# Substitutions in a nanobody designed against the molybdopterin synthase sulfur carrier subunit

The target is the molybdopterin synthase sulfur carrier subunit from Chloroflexota.

Target sequence: MGGIRVLDITVLYFAAYREQSGKTTEKFSLTEASILSDLIDTVLKSHPQIKCSKDRMVAAVNEEYQLHNYPLKNGDMVALIPPVSGGQINQE

Starting nanobody, numbered sequentially along the chain: EVQLVESGGGLVQAGGSLGLSCSASGLTISKDLMGWYRQAPGKQREFVARIIGKSFTGYADTVKGRFTISRDNAKNTVYLQMNSLKPEDTAVYYCSSLSPRGQEYWGQGTLVTVSS

Backbone model:
């Protein structure tokens, strides 16, 4: 079949992101040649309640932390891991 | 048994420098997100710095440009170099590890006191 090829990606939400997204996991379909940055964009658009700027978001692909330019492959498992408990507080 | 042990804390005058170390045993830190946090008396624990891999670092705005996080995977150790210290940097500093699978460990902390 010579159709458009997509990547099926599973996102795992941890800690505060689980609460903010309302999900433990979620499946996304992205175009072939998508990178981790594209997935993060899609997640943040789908879940505006997630309190993290794109450039600060930390992700692990298949249990390995990766930079945002990492090319995704079909079936990748992407964990979104917030800063550890206590979070980040701006100065007063 | 997993342990993170911080060292290098002490008393230092404002404007001075201090280096902290965090040694890991019972786990290999090379794949983990390693971080430093601090807690001043009467305040919530706050993020200071993190490192992923060789060069993916992040810092709290209050320490950016003064503090440097680094790691030595051969020694299974993470460092925090603190320069231009201020009294506001006085806190107990904690090392943390976070695996890509979400397993989190904390050290017991090391006290840094910055006198004016």
């Amino acid at each position: 079949m010579g159709g458009i090829r997509v990547l099926d990606i599973t996102v795992l939400y941890f800690a505060a992101y689980r609460e903010q997204s309302g999900k433990t996991t979620e499946k996304f379909s992205l175009t072939e040649a998508s990178i981790l940055s594209d997935l993060i964009d899609t997640v943040l658009k789908s879940h505006p309640q997630i309190k993290c700027s794109k450039d600060r978001m930390v992700a692990a692909v298949n249990e390995e932390y990766q930079l945002h330019n990492y090319p995704l492959k079909n079936g990748d498992m992407v964990a979104l891991i917030p800063p550890v408990s206590g979070g980040q507080i701006n100065q007063e | 048994e997993v342990q993170l042990v911080e060292s290098g804390g002490g008393l230092v005058q404002a404007g001075g420098s201090l280096g902290l170390s965090c040694s890991a045993s019972g786990l290999t830190i090379s794949k983990d997100l390693m971080g430093w946090y601090r807690q001043a008396p009467g305040k919530q624990r706050e993020f200071v710095a993190r490192i992923i891999g060789k060069s993916f670092t992040g810092y709290a705005d209050t320490v950016k440009g003064r503090f440097t996080i680094s790691r030595d995977n051969a020694k299974n150790t993470v460092y925090l170099q603190m320069n231009s210290l201020k009294p506001e940097d006085t806190a107990v500093y904690y090392c943390s590890s976070l695996s890509p699978r979400g397993q989190e460990y904390w050290g017991q902390g090391t006290l840094v006191t910055v006198s004016s």

Nothing here is measured in the laboratory: all structures and effects on binding are model predictions.

## 1. R50H and R101F

In short, R50H in the binder's CDR2 with R101F in CDR3 is predicted to bind worse than the parent, meaning the best design so far. The pair trades two positive charges for rings. Neither the starting design nor this mutant docks reliably, so contacts cannot explain the decline, and the starting design remains the parent.

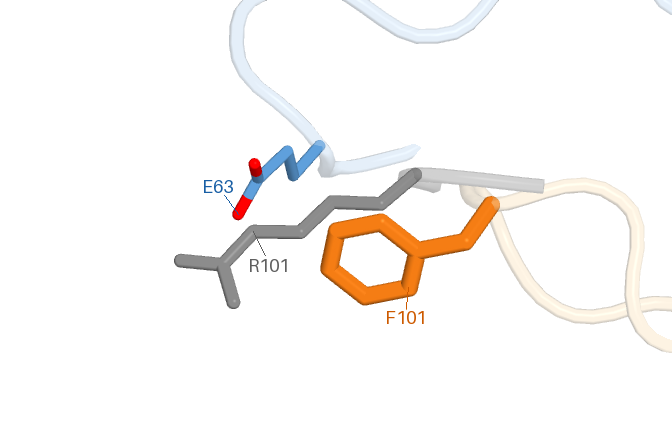
R101F is shown with target E63, with the old side chain in gray, the new one in orange and target residues in blue. Only one of the repeated predictions is pictured each time, with dashes for its possible hydrogen bonds; the description keeps to bonds found in a majority of the models.

## 2. L33H

The expected effect of L33H in CDR1 is to reduce binding. A polar ring replaces a hydrophobic side chain, but the binder's position on the target stays uncertain and offers no structural explanation. L33 is kept.

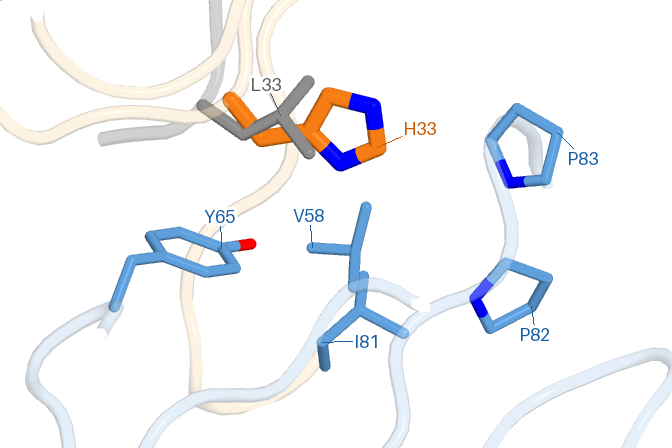
L33H is shown with target V58, Y65, I81, P82 and P83.

## 3. L33I

For L33I, the computed verdict is that binding worsens. Isoleucine retains leucine's hydrophobicity while moving the branch closer to the backbone. The docking is again too uncertain to interpret, and L33 stays.

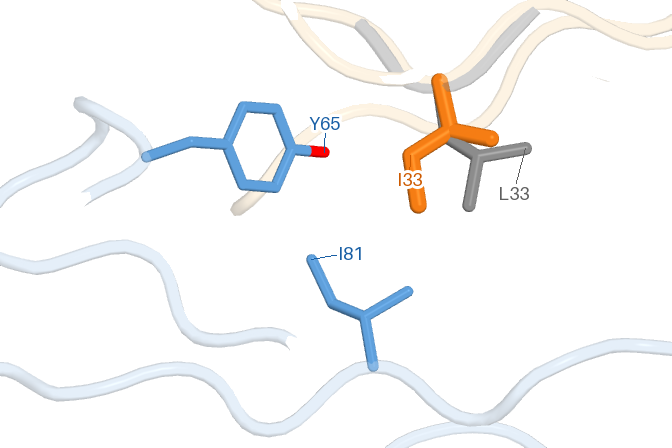
L33I is shown with target Y65 and I81, with the old binder laid onto the new pose.

## 4. I52T and S99T

With I52T in CDR2 and S99T in CDR3, predicted recognition of the target is poorer. The first makes its site more polar, and the second adds a methyl group. No dependable binding mode emerges, so neither can be singled out, and both are dropped.

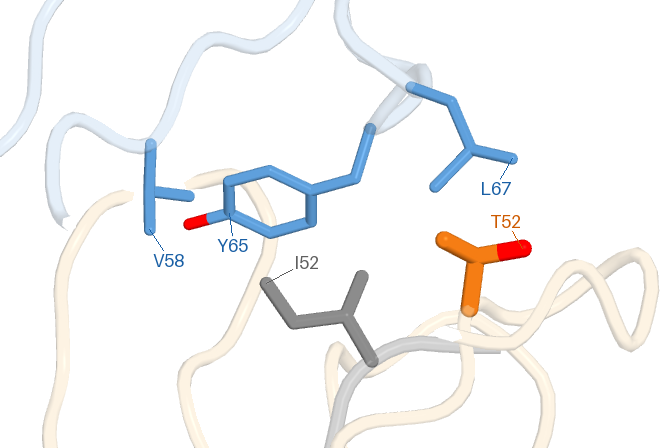
I52T is shown with target V58, Y65 and L67.

## 5. G102Y

The G102Y mutant, altered in CDR3, is predicted to bind far more strongly than the parent. The complex now takes on a defined arrangement. Where glycine had no side chain, Y102 rests against target F14, A15, I81 and P82 and forms a hydrogen bond to the P82 backbone.

Tyrosine offers a broad ring for this hydrophobic patch together with a hydroxyl for polar partners, which probably lets it anchor the loop. This mutant becomes the parent.

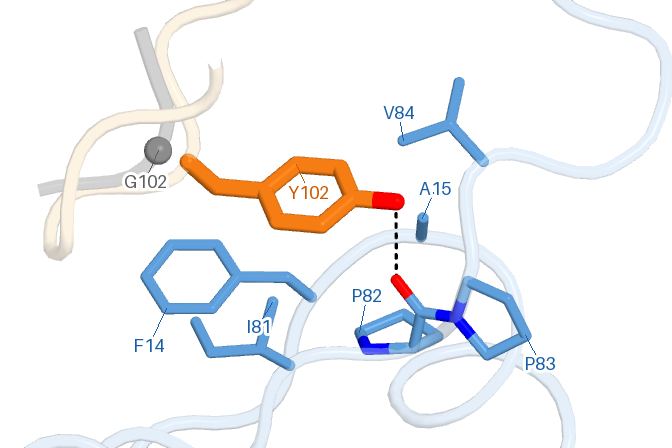
G102Y is shown with target F14, A15, I81, P82, P83 and V84.

## 6. Y59K and S99N

Predicted affinity falls with Y59K in CDR2 and S99N in CDR3. Binder Y59 has no persistent contact with the target, and K59 only grazes target R56, another positive residue. N99 preserves the backbone hydrogen bond from S99 to target Y65, but binder Y102 loses its bond to the target's P82 backbone.

A small disturbance of CDR3 could be responsible, though the two substitutions cannot be separated. Neither is carried forward.

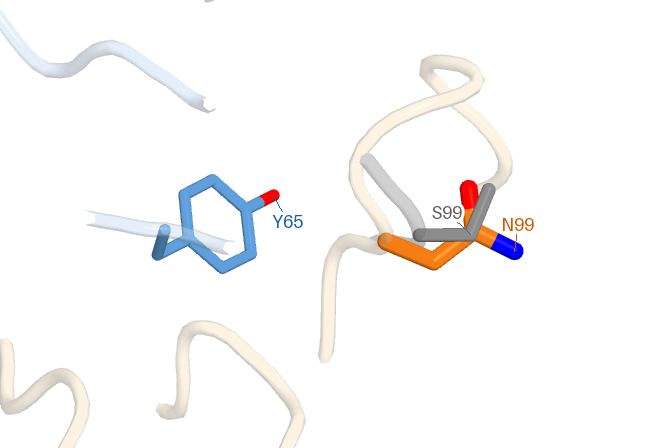
S99N is shown with target Y65.

## 7. L98S

Put briefly, L98S in CDR3 is expected to bind much worse. Binder L98 forms a backbone hydrogen bond to target Y65 and lays its side chain against target I81 and V84. Serine keeps the bond but gives up the hydrophobic contacts, and the binder's Y102 bond to P82 also disappears.

Serine appears too small and polar to cover this surface, so leucine is retained.

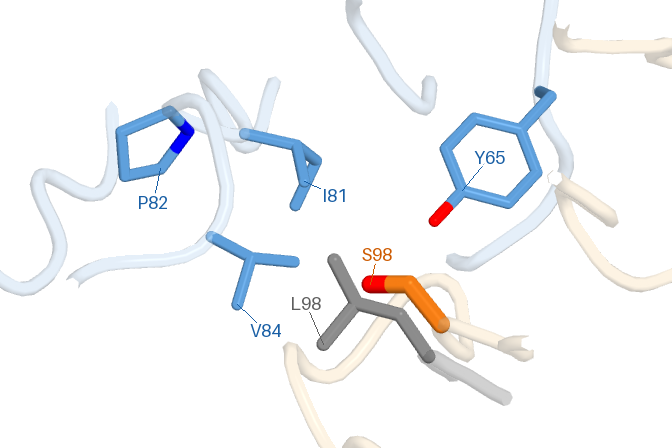
L98S is shown with target Y65, I81, P82 and V84.

## 8. K31T and L98K

Together, K31T in CDR1 and L98K in CDR3 sharply reduce modelled binding. In the parent, K31 only brushes target Y65, whereas L98 bonds to Y65 and covers I81 and V84. The mutant no longer docks reliably.

Placing a charge against hydrophobic residues is a plausible cause, consistent with L98S, but a contribution from K31T cannot be excluded. Both are discarded.

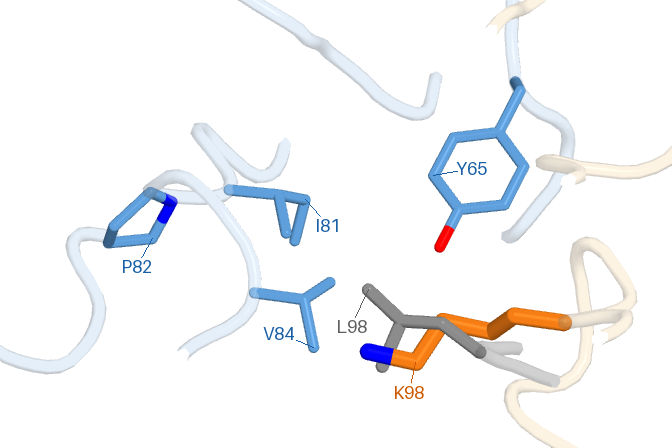
L98K is shown with target Y65, I81, P82 and V84.

## 9. R101Y

The verdict on R101Y in CDR3 is a large loss of predicted binding. Binder R101 lies against target E63 and forms a salt bridge with it. Tyrosine maintains the contact but supplies only a neutral hydrogen bond, and neighboring Y102 loses its bond to the target's P82 backbone.

The acidic E63 seems to call for a positive partner, which may also steady the loop. R101 stays.

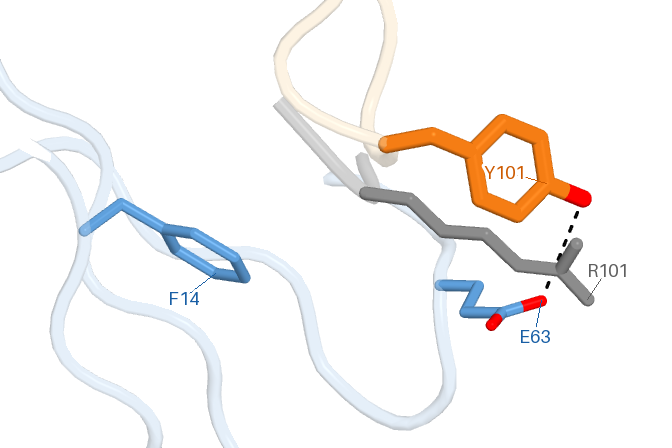
R101Y is shown with target F14 and E63.

## 10. Y102M

In the Y102M mutant, computed recognition of the target is far poorer. The substitution removes the ring that contacts target F14, A15, I81 and P82, along with the hydrogen bond to P82, and the binder's placement becomes uncertain.

Methionine is hydrophobic but flexible and lacks a hydroxyl, suggesting that hydrophobicity alone is insufficient here. Y102 is kept.

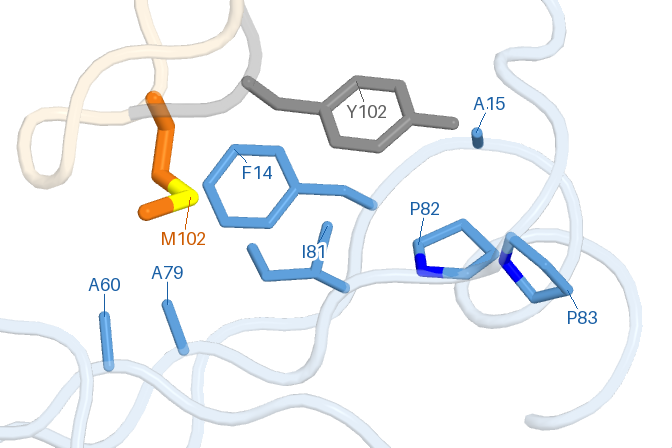
Y102M is shown with target F14, A15, A60, A79, I81, P82 and P83.

## 11. G58R

With G58R in CDR2, modelled binding is stronger than that of the parent. Glycine makes no lasting contact, while arginine reaches target R56 and lies against it despite their like charges. Elsewhere, binder E104 gains hydrogen bonds to the backbone and side chain of target S85.

Arginines can stack against one another, and the adjacent target D55 may offset the repulsion. Some of the benefit could also come indirectly through E104. This mutant becomes the parent.

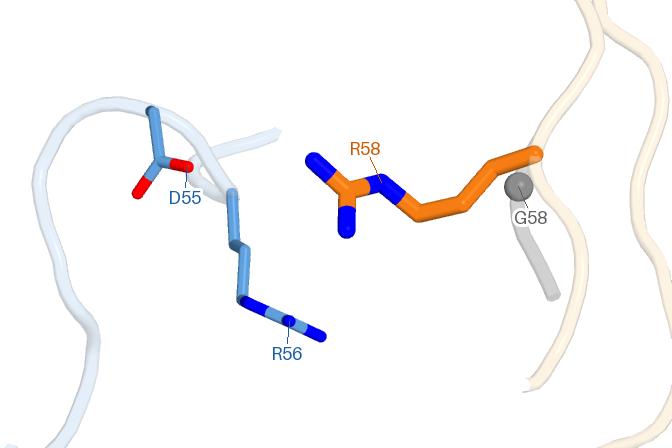
G58R is shown with target D55 and R56.

## 12. Y102R

Predicted affinity drops steeply with Y102R. In the current parent, Y102 covers target F14, A15, I81 and P82 and hydrogen-bonds to the backbone of P82 and P83. Arginine holds no stable contact with the target, and a new bond from binder R50 to the target's R56 backbone does not compensate.

Taken with glycine and methionine, this points to a need for tyrosine's ring, its hydroxyl or both. The substitution is dropped.

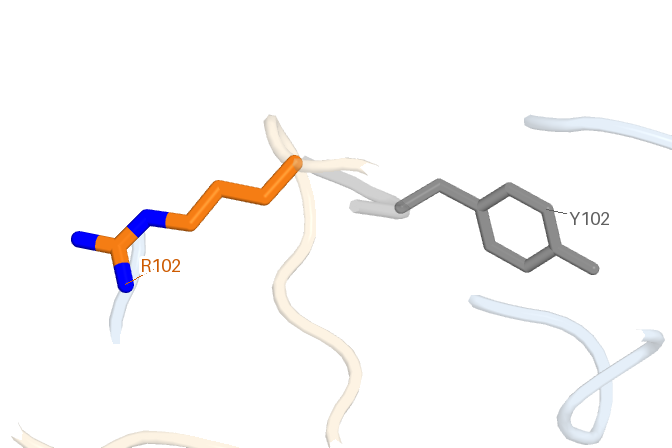
Y102R is shown with the old binder laid onto the new pose and no target residue close enough to draw.

## 13. G53V and L98I

The short result for G53V in CDR2 with L98I in CDR3 is better predicted binding. V53 meets target Y65, Q66 and L67, where glycine had no consistent contact. I98 keeps the backbone bond to target Y65 and the contact with V84, but no longer touches I81. Binder L33 also loses contact with target V58.

The added nonpolar surface at position 53 may outweigh these losses while position 98 stays hydrophobic, although neither substitution is tested alone. Both are carried into the new parent.

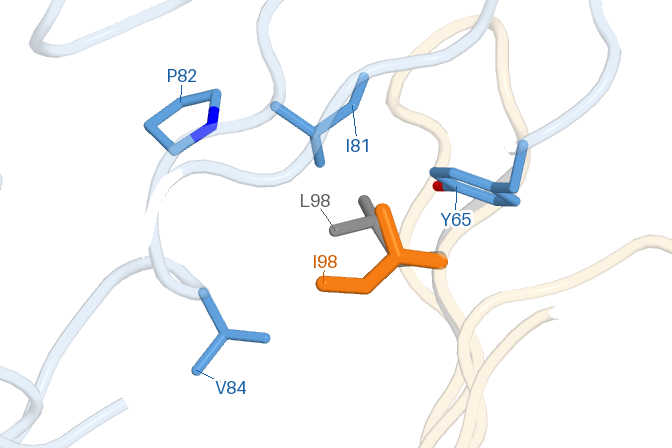
L98I is shown with target Y65, I81, P82 and V84.

## 14. D32N

D32N in CDR1 is expected to leave binding about as it was. Aspartate and asparagine both make only marginal contact with target Y65, so the charge at this peripheral site seems to matter little. The parent is retained.

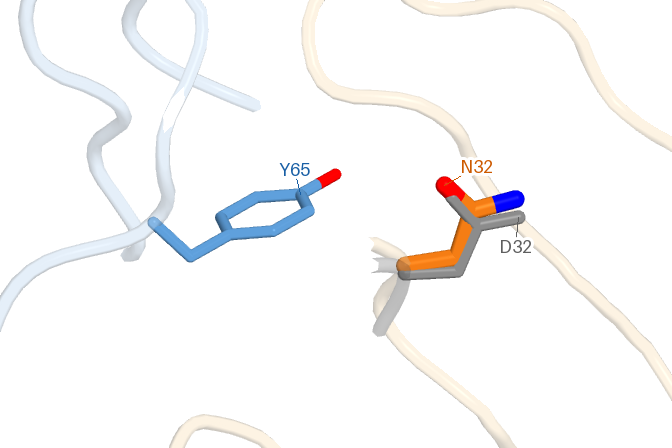
D32N is shown with target Y65.

## 15. S99T

For S99T alone, the computed verdict is that binding holds roughly steady. Threonine preserves the backbone hydrogen bond to target Y65, as asparagine did, which fits an interaction that uses the binder's main chain. Binder R58 loses a hydrogen bond to the target's E92 backbone at no clear cost. S99 stays.

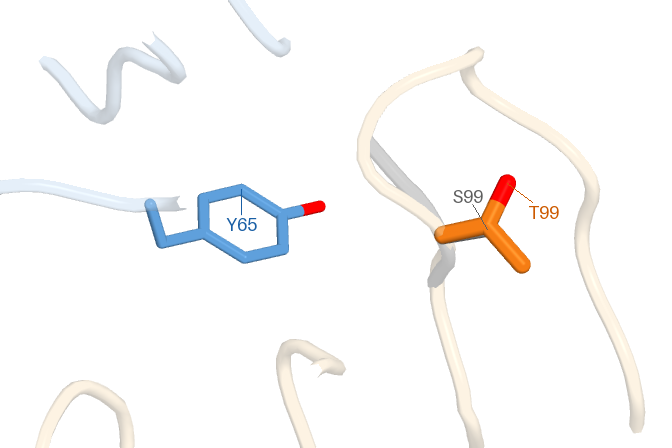
S99T is shown with target Y65.

## 16. K54G

In the K54G mutant, predicted recognition is essentially intact. Neither residue at this CDR2 position engages the target consistently. Binder R45 gains a hydrogen bond to the target's S85 backbone while binder R58 loses its bond to E92, changes that may offset each other. The parent is unchanged.

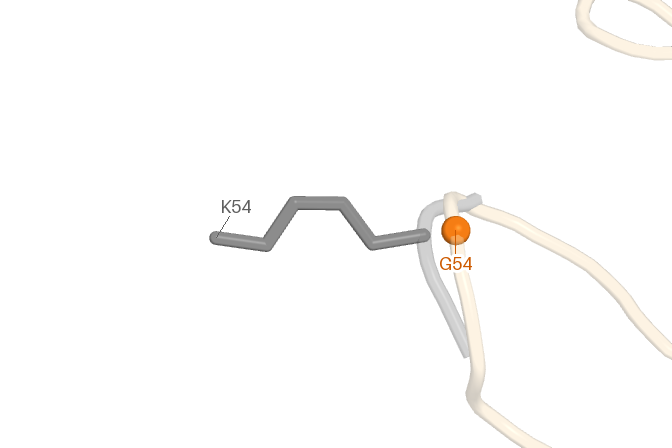
K54G is shown with no target residue close enough to draw.

## What the predictions favor

The best design is mutant 13, carrying G53V, G58R, L98I and G102Y. It has a confidently modelled interface and is predicted to bind far better than the starting design.

Final sequence: EVQLVESGGGLVQAGGSLGLSCSASGLTISKDLMGWYRQAPGKQREFVARIIVKSFTRYADTVKGRFTISRDNAKNTVYLQMNSLKPEDTAVYYCSSISPRYQEYWGQGTLVTVSS

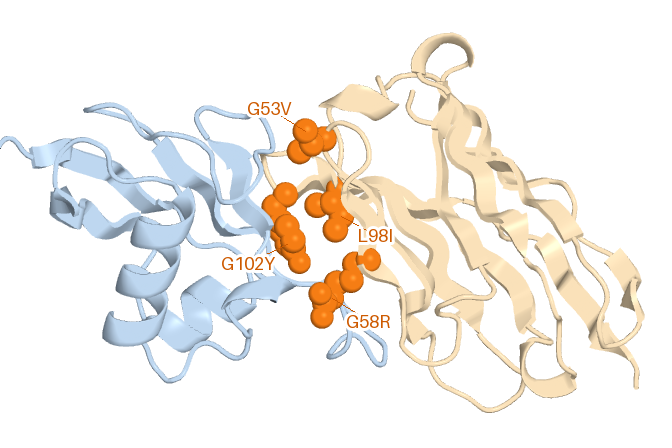
The whole final complex is shown with the target in pale blue, the binder in pale orange and side chains that differ from the start as orange spheres.

The predictions favor an interface centered on CDR3. Binder position 102 prefers tyrosine, which covers target F14, A15, I81 and P82 and, in the final design, bonds to the P83 backbone. Position 101 favors a positive side chain facing target E63. Position 98 suits leucine or isoleucine against target V84, while the backbone at 98 and 99 bonds to target Y65.

CDR2 extends the interface. Binder V53 provides a compact hydrophobic contact with target Y65 to L67, and R58 lies against target R56, forming a salt bridge with D55 in the final design. Further contacts, not tested by substitution, include binder E104 with target S85, Y37 and W106 with target V84, and F47 with target Q91 and E92.

Binder positions 32 and 54 tolerate the substitutions tried, and 99 accepts serine or threonine. The predictions argue against a small polar residue at 98, and probably a charged one, against trading the charge at 101 for a neutral ring, and against glycine, methionine or arginine at 102.